User: The target is the UPF0125 protein MRBBS_3357 from Gammaproteobacteria, or possibly one domain of it.

Target sequence: MSIRIEVAYALPERQEIVTVDVPEGTSVLGAVKASSICVRFPGLDPDNADMGIFGKAIKQPGQHEVQEGDRIELYRPLMIDPKQARLNRAKKQ

Starting minibinder, 85 residues: SKEQARRIEKAALKIRKIGENLAEKEENGETKKMLEQMVKTVKEVPEALAGLLDDVESLRPDDPPAILLLAQKIIINGLAIRRRQ

Structure prediction before any mutation:
């Protein structure tokens, strides 16, 4: 039995939501790998991305089963300049 | 509801302030653009915040990893809303 889910990813200049049909029982990680999102974004590594569903973090994407209509979201570990972060805290004292 | 709308308005102002301050001083081009896109999304589609109100209200201005994670959630929610319109 196939279910339809979405996978979303955002870069500053390019944001996409794609659909994918997967078997019932497919994990969040499995659905991401079955989708076209990694092909559309070659720098995206699903094994090194945090994942959520409708903004709620998924602790174990390899074990969490997707449900019909879920939107999986891939998040990148973006970095802020450590020097700038220290300056911002000092200003907010 | 009126309370929900007021929470969204307050959350939007908080995100704009935090995002504008960090983006102004950020030297990493990709991170800067992401913060700017977050602010733009909140200005154009404040409804993107409706499912994230608890996250925004608990957000600390001195927690860049949390801010950057939330930015991605906001941008994705904004895209999802625009696709339905």
């Amino acid at each position: 039995m196939s279910i339809r889910i979405e996978v979303a990813y955002a870069l500053p200049e390019r944001q996409e939501i794609v659909t994918v049909d997967v078997p019932e029982g497919t994990s969040v990680l499995g659905a991401v790998k079955a989708s076209s999102i990694c092909v559309r974004f070659p720098g995206l590594d699903p094994d090194n991305a945090d994942m959520g569903i409708f903004g709620k973090a998924i602790k174990q994407p390899g074990q969490h089963e997707v449900q019909e209509g879920d939107r999986i979201e891939l998040y990148r570990p973006l970095m802020i300049d450590p020097k700038q972060a220290r300056l911002n805290r000092a200003k907010k004292q | 509801s009126k309370e929900q709308a007021r929470r969204i308005e307050k959350a939007a102002l908080k995100i704009r302030k935090i995002g504008e301050n960090l983006a102004e001083k950020e030297e990493n081009g990709e991170t800067k653009k992401m913060l700017e896109q977050m602010v733009k999304t909140v200005k154009e589609v404040p409804e993107a915040l409706a499912g994230l109100l608890d996250d925004v209200e608990s957000l600390r201005p001195d927690d860049p990893p949390a801010i950057l994670l939330l930015a991605q959630k906001i941008i994705i929610n904004g895209l999802a809303i625009r696709r339905r319109q």

Where does the binder sit?

Expert: Its helices 2 and 5 lie against the target's strands and the adjoining loops around P12, G55 and L78. All structures and binding effects here are computed by a predictive model rather than measured.

User: What does the binder mutation Q72E do?

Expert: Q72, in helix 5, rests against target Y75 and R76 and hydrogen-bonds to the R76 backbone. This candidate is predicted to bind more weakly, so the starting design remains the current lead. Glutamate keeps those contacts, but the binder loses others with target M79 and I80. A charge may be costly in this packed position.

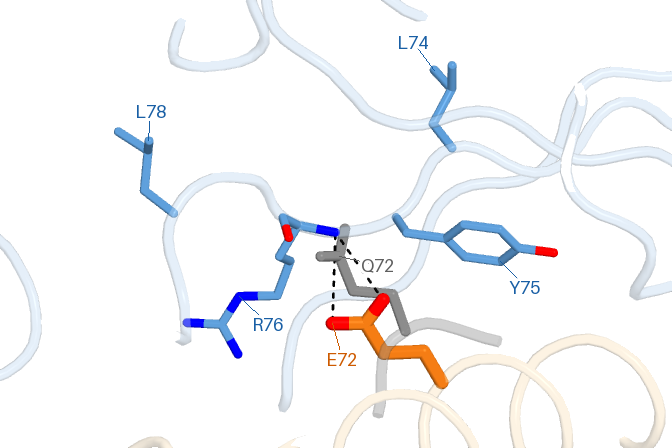
Q72E near target Y75 and R76, with the old side chain gray, the new one orange and target residues blue. The close-ups each come from a single predicted structure, whose polar contacts are dashed; only those that persist from model to model count as bonds in the text.

User: What about L79E with A80E?

Expert: Further along helix 5, L79 lies across target Q15, E16 and I17, and A80 meets target R71. The pair is predicted to be severely damaging and is dropped. No reliable bound arrangement emerges. Burying carboxylates where nonpolar side chains sat is a plausible cause, though neither mutation can be blamed alone.

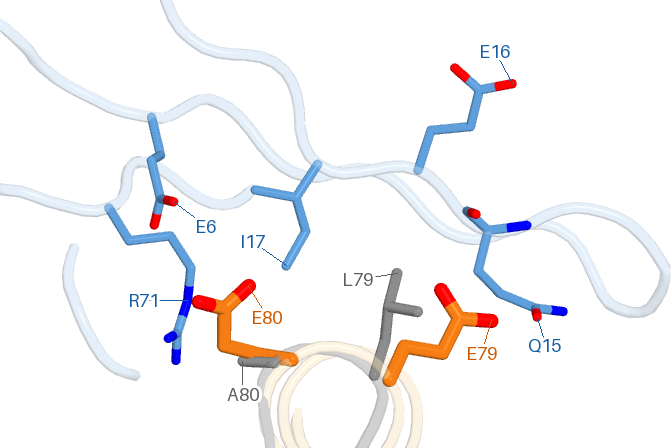
L79E and A80E laid onto the earlier design's pose, near target Q15, E16, I17 and R71.

User: And K73R?

Expert: K73, in helix 5, contacts target G55 and Y75 and donates a hydrogen bond to the G55 backbone. Predicted affinity is far lower, so lysine stays. Arginine keeps the bond but loses the packing against G55, and binder contacts with target M79 and I80 lapse elsewhere. Its broader tip may shift the helix.

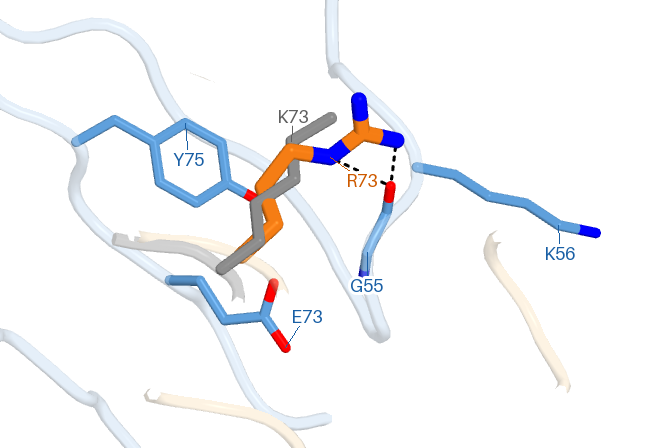
K73R beside target G55 and Y75.

User: How do E9M and P61A fare together?

Expert: E9, in helix 1, has no lasting contact with the target, and loop residue P61 only grazes target K92. The pair is predicted to be tolerated, leaving the current lead unchanged. Neither new residue engages the target, which probably explains the indifference.

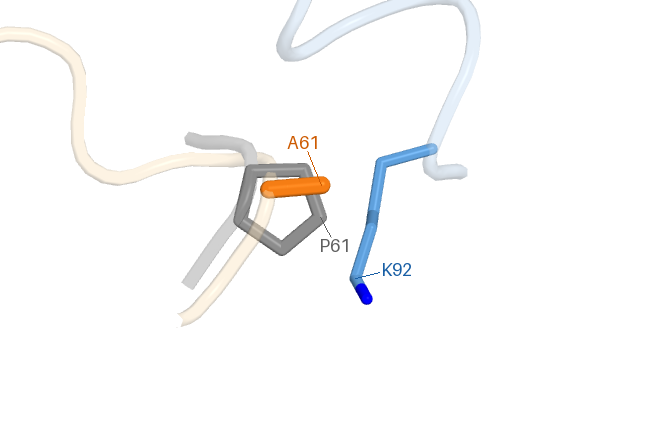
P61A near target K92.

User: What happens with R83K?

Expert: R83, late in helix 5, leans on target I17 and hydrogen-bonds to its backbone. Predicted affinity is about the same, and arginine is retained. Lysine loses the bond and only brushes I17, suggesting that this contact contributes little.

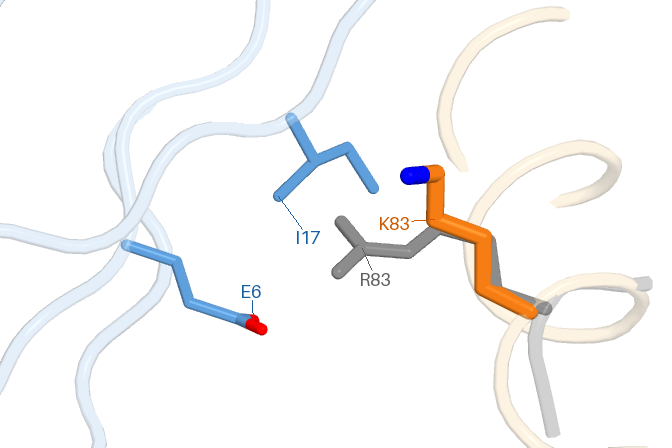
R83K near target E6 and I17.

User: And N77M with L79I?

Expert: In helix 5, N77 hydrogen-bonds to target R71, while L79 covers target Q15, E16 and I17. This candidate is expected to leave affinity much as it is and is not adopted. Methionine trades the bond for contact with target F54, isoleucine keeps Q15 and I17, and binder I75 leaves Q15. Gains and losses may cancel.

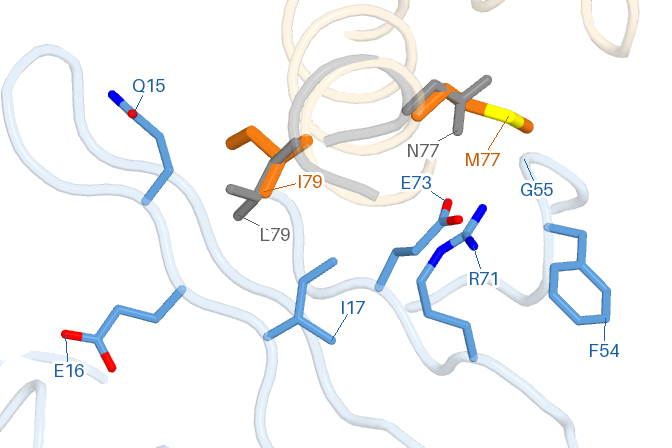
N77M and L79I among target Q15, I17, F54 and R71.

User: What does M34Y do?

Expert: M34, in helix 2, sits against target P12 and L78. The candidate is predicted to bind more tightly and becomes the current lead. Tyrosine keeps those contacts, reaches target A10 and L11, and hydrogen-bonds to target R76 and the A10 backbone. Its ring probably fills the space better while its hydroxyl finds polar partners.

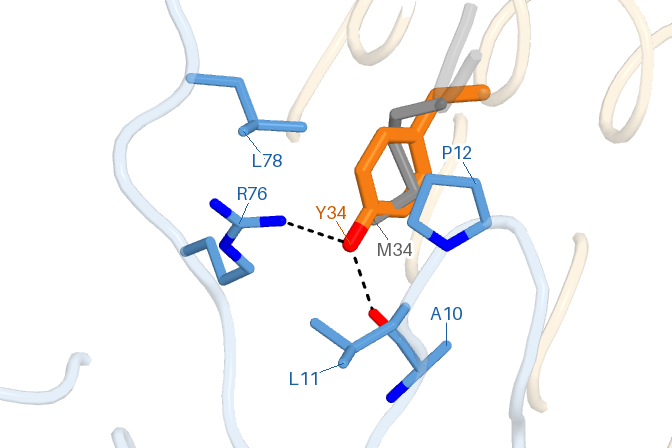
M34Y among target A10, L11, P12, R76 and L78.

User: How about L69V?

Expert: L69, in helix 5, presses against target Y75. The mutation is expected to reduce affinity, so leucine stays. Valine makes no lasting contact, presumably because it is too short to reach the ring.

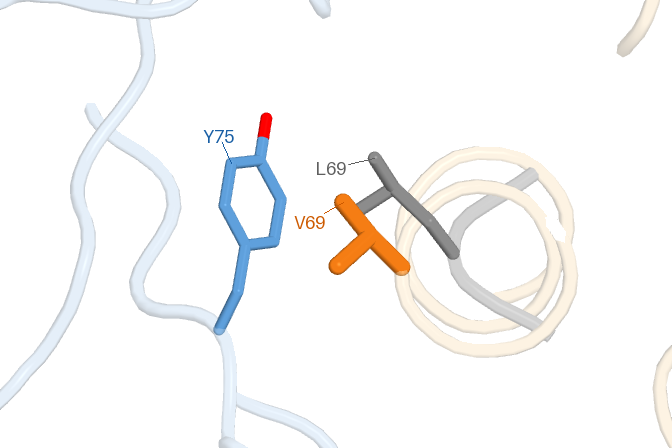
L69V beside target Y75.

User: And Q37L?

Expert: In the current lead, Q37 of helix 2 hydrogen-bonds to target Q15. The mutation is predicted to be advantageous and is carried forward with Y34. Leucine gives up the bond and settles against target P12. Covering the nonpolar proline ring may be worth more than a hydrogen bond that competes with water.

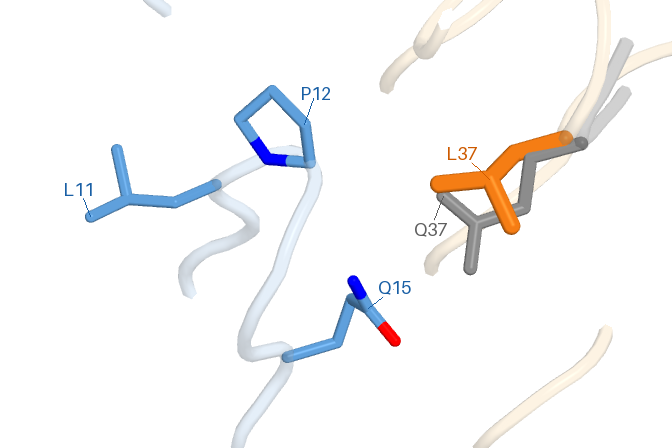
Q37L near target L11, P12 and Q15.

User: What about L68V with A80G?

Expert: In helix 5, L68 contacts target L78 and M79, while A80 now only skims target I17 and R71. Predicted affinity hardly moves, and the pair is set aside. Valine keeps M79, and glycine stays marginal. Target L78 loses binder positions 68 and 34 but gains binder P65, which may compensate.

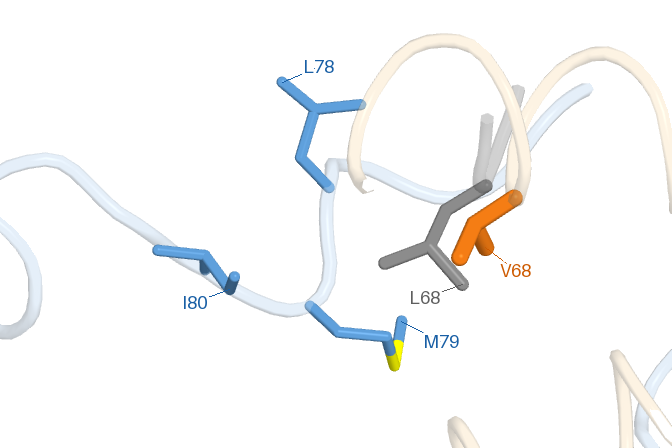
L68V near target L78, M79 and I80.

User: What happens with Q72V?

Expert: Binder Q72 still lies against target Y75 and R76, bonded to the R76 backbone. Predicted affinity is lower, so glutamine stays. Valine cannot form that bond and scarcely reaches Y75, and contacts with target A10, L78 and I80 are lost elsewhere. Together with Q72E, this suggests a need for a long, polar, uncharged side chain.

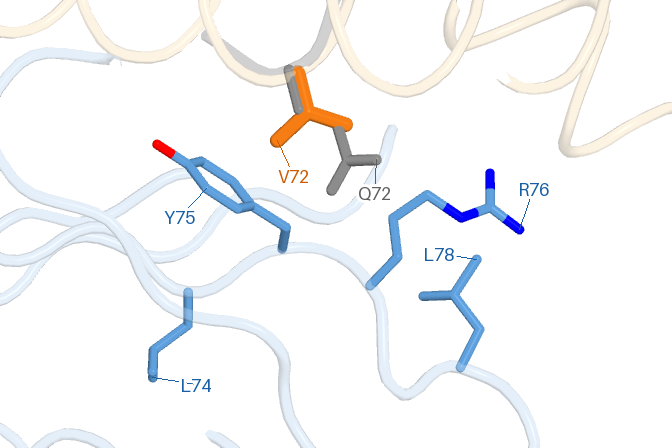
Q72V near target Y75, R76 and L78.

User: And D62E?

Expert: D62, in a binder loop, makes no persistent target contact. The mutation is predicted to be tolerated but is not kept. The longer glutamate reaches target K92, while like charges approach each other elsewhere: binder K25 and target K91, binder E27 and target D81. These peripheral effects may be small or offsetting.

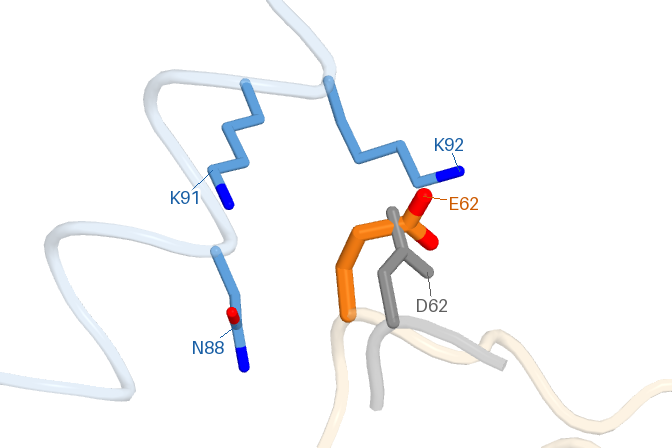
D62E near target N88, K91 and K92.

User: How does K73H fare?

Expert: Binder K73 touches target G55 and Y75 and bonds to the G55 backbone. This candidate is predicted to bind far more weakly and is dropped. Histidine touches both residues but bonds to Y75 instead, and binder Y34 loses its bond to target R76. Since arginine keeps the G55 bond and also suffers, lysine's slender shape probably matters along with its bonding.

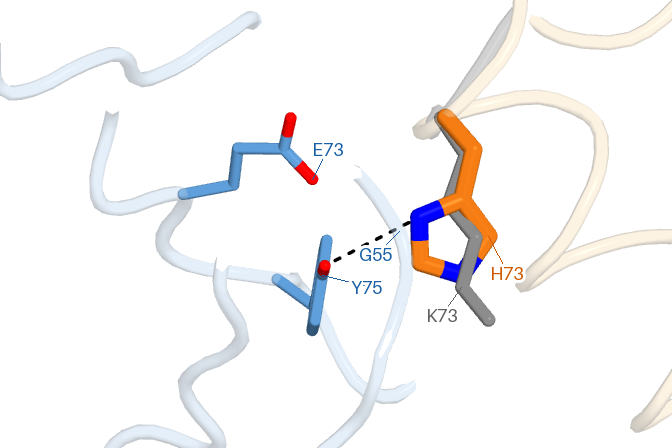
K73H beside target G55, E73 and Y75.

User: What about E26F with L79I?

Expert: Binder loop residue E26 lightly touches target I80, and L79 spans target Q15, E16 and I17. No real change in affinity is expected, so the current lead stands. Phenylalanine finds target Q84, and isoleucine again keeps Q15 and I17, hinting that the E16 contact is dispensable.

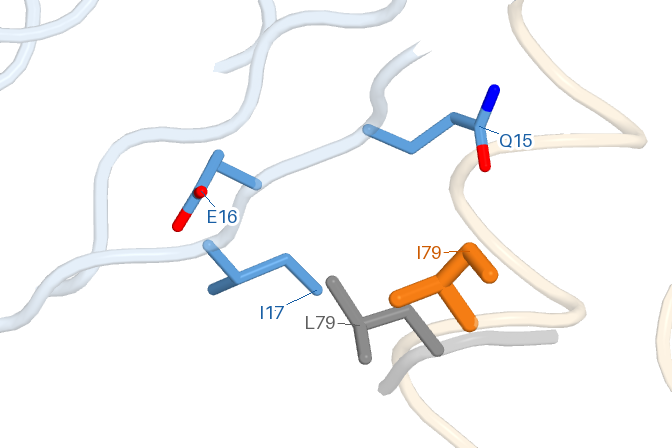
L79I near target Q15, E16 and I17.

User: And T31H with K33G?

Expert: In helix 2, T31 now only grazes target M79, and K33 rests on target P12. The pair is expected to enhance affinity, and both join the current lead. Histidine lies against target L78 and M79, while glycine nearly lets go of P12. The ring's added coverage is a plausible reason, but no candidate separates the two mutations.

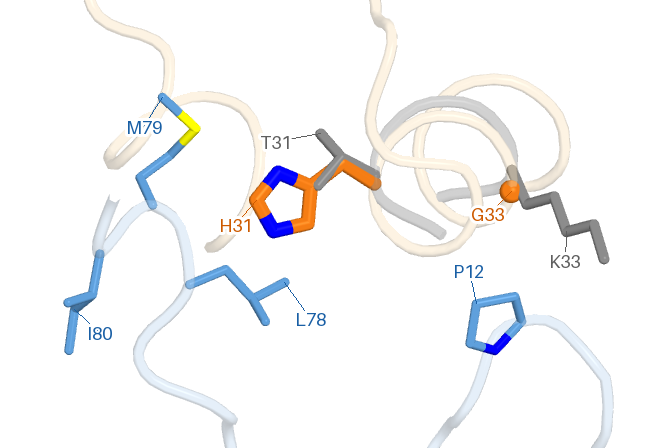
T31H and K33G near target P12, L78 and M79.

User: What does Y34M do here?

Expert: Binder Y34 contacts target A10, L11, P12 and L78 and bonds to R76 and the A10 backbone. Restoring methionine is predicted to be damaging, so tyrosine stays. Methionine holds only L11 and P12, and new contacts elsewhere with target R76 and I80 apparently cannot compensate. This supports a role for tyrosine's bulk and hydrogen bonding.

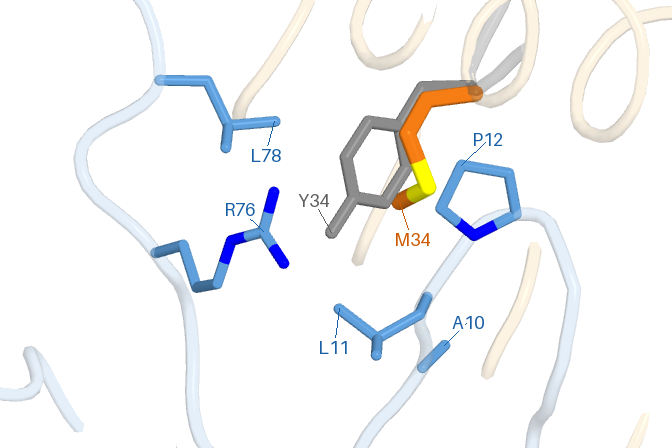
Y34M among target A10, L11, P12, R76 and L78.

User: How about E30I?

Expert: E30, in helix 2, touches target P12 and forms a salt bridge with target R76. Predicted affinity is similar, and glutamate is retained. Isoleucine only skims target P12, R76 and L78, and binder Y34 loses its bond to R76. The contacts do not explain why these losses cost so little.

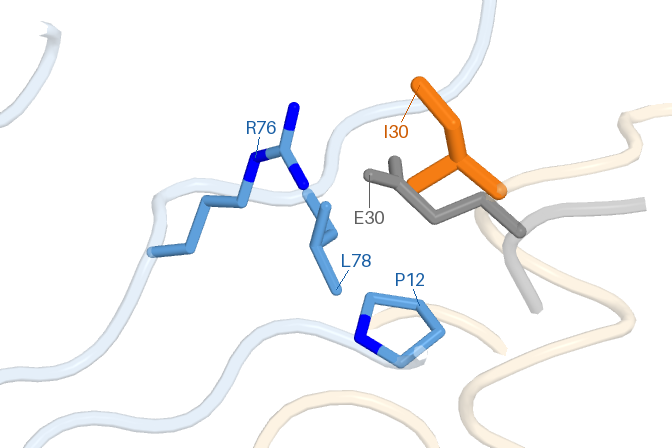
E30I near target P12, R76 and L78.

User: And K73W with I76H?

Expert: In helix 5, K73 engages target G55 and Y75, while I76 sits on target A8, R71 and E73. The pair is expected to reduce affinity sharply and is dropped. The prediction gives no dependable placement for the binder. Tryptophan may be too bulky and histidine too polar, but their effects cannot be separated.

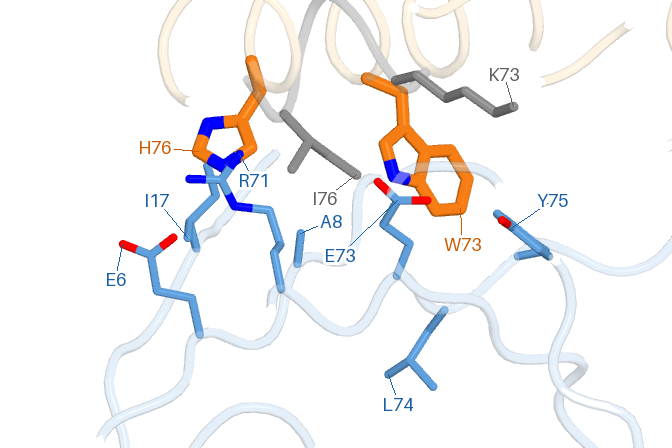
K73W and I76H near target A8, R71, E73 and Y75.

User: Which candidate is best overall?

Expert: The one carrying T31H, K33G, M34Y and Q37L, all in helix 2. It is predicted to bind far more tightly than the start, with a confidently modelled interface.

Final sequence: SKEQARRIEKAALKIRKIGENLAEKEENGEHKGYLELMVKTVKEVPEALAGLLDDVESLRPDDPPAILLLAQKIIINGLAIRRRQ

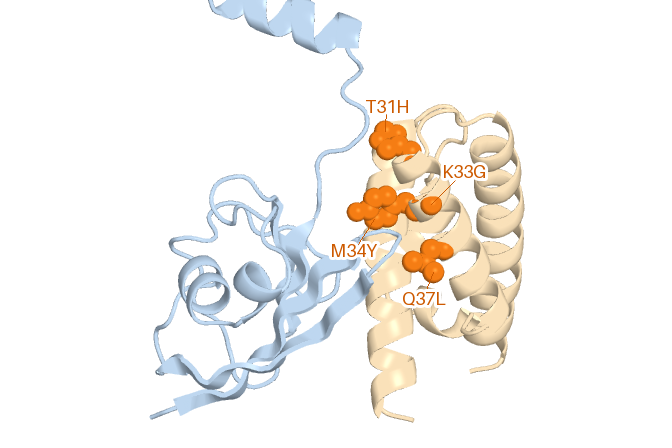
The final complex, with the target pale blue, the binder pale orange and side chains that differ from the start as orange spheres.

User: What does this target want from a binder?

Expert: In helix 5, the predictions favor lysine at 73 against target G55 and Y75, neutral glutamine at 72 bonded to the target R76 backbone, and leucine at 69 to reach Y75. Nonpolar residues at 76 and 79 also appear to suit the target's strands, though that evidence comes from paired mutations.

In helix 2, they favor tyrosine at 34, bridging target A10 and R76, and leucine at 37 over target P12. Histidine at 31, against target L78 and M79, is favored together with glycine at 33. Binder positions 30, 62 and 83 accept the substitutions tried.

The predictions argue against replacing binder K73, even with arginine, making 72 acidic or short, shortening 69, or placing glutamates at both 79 and 80.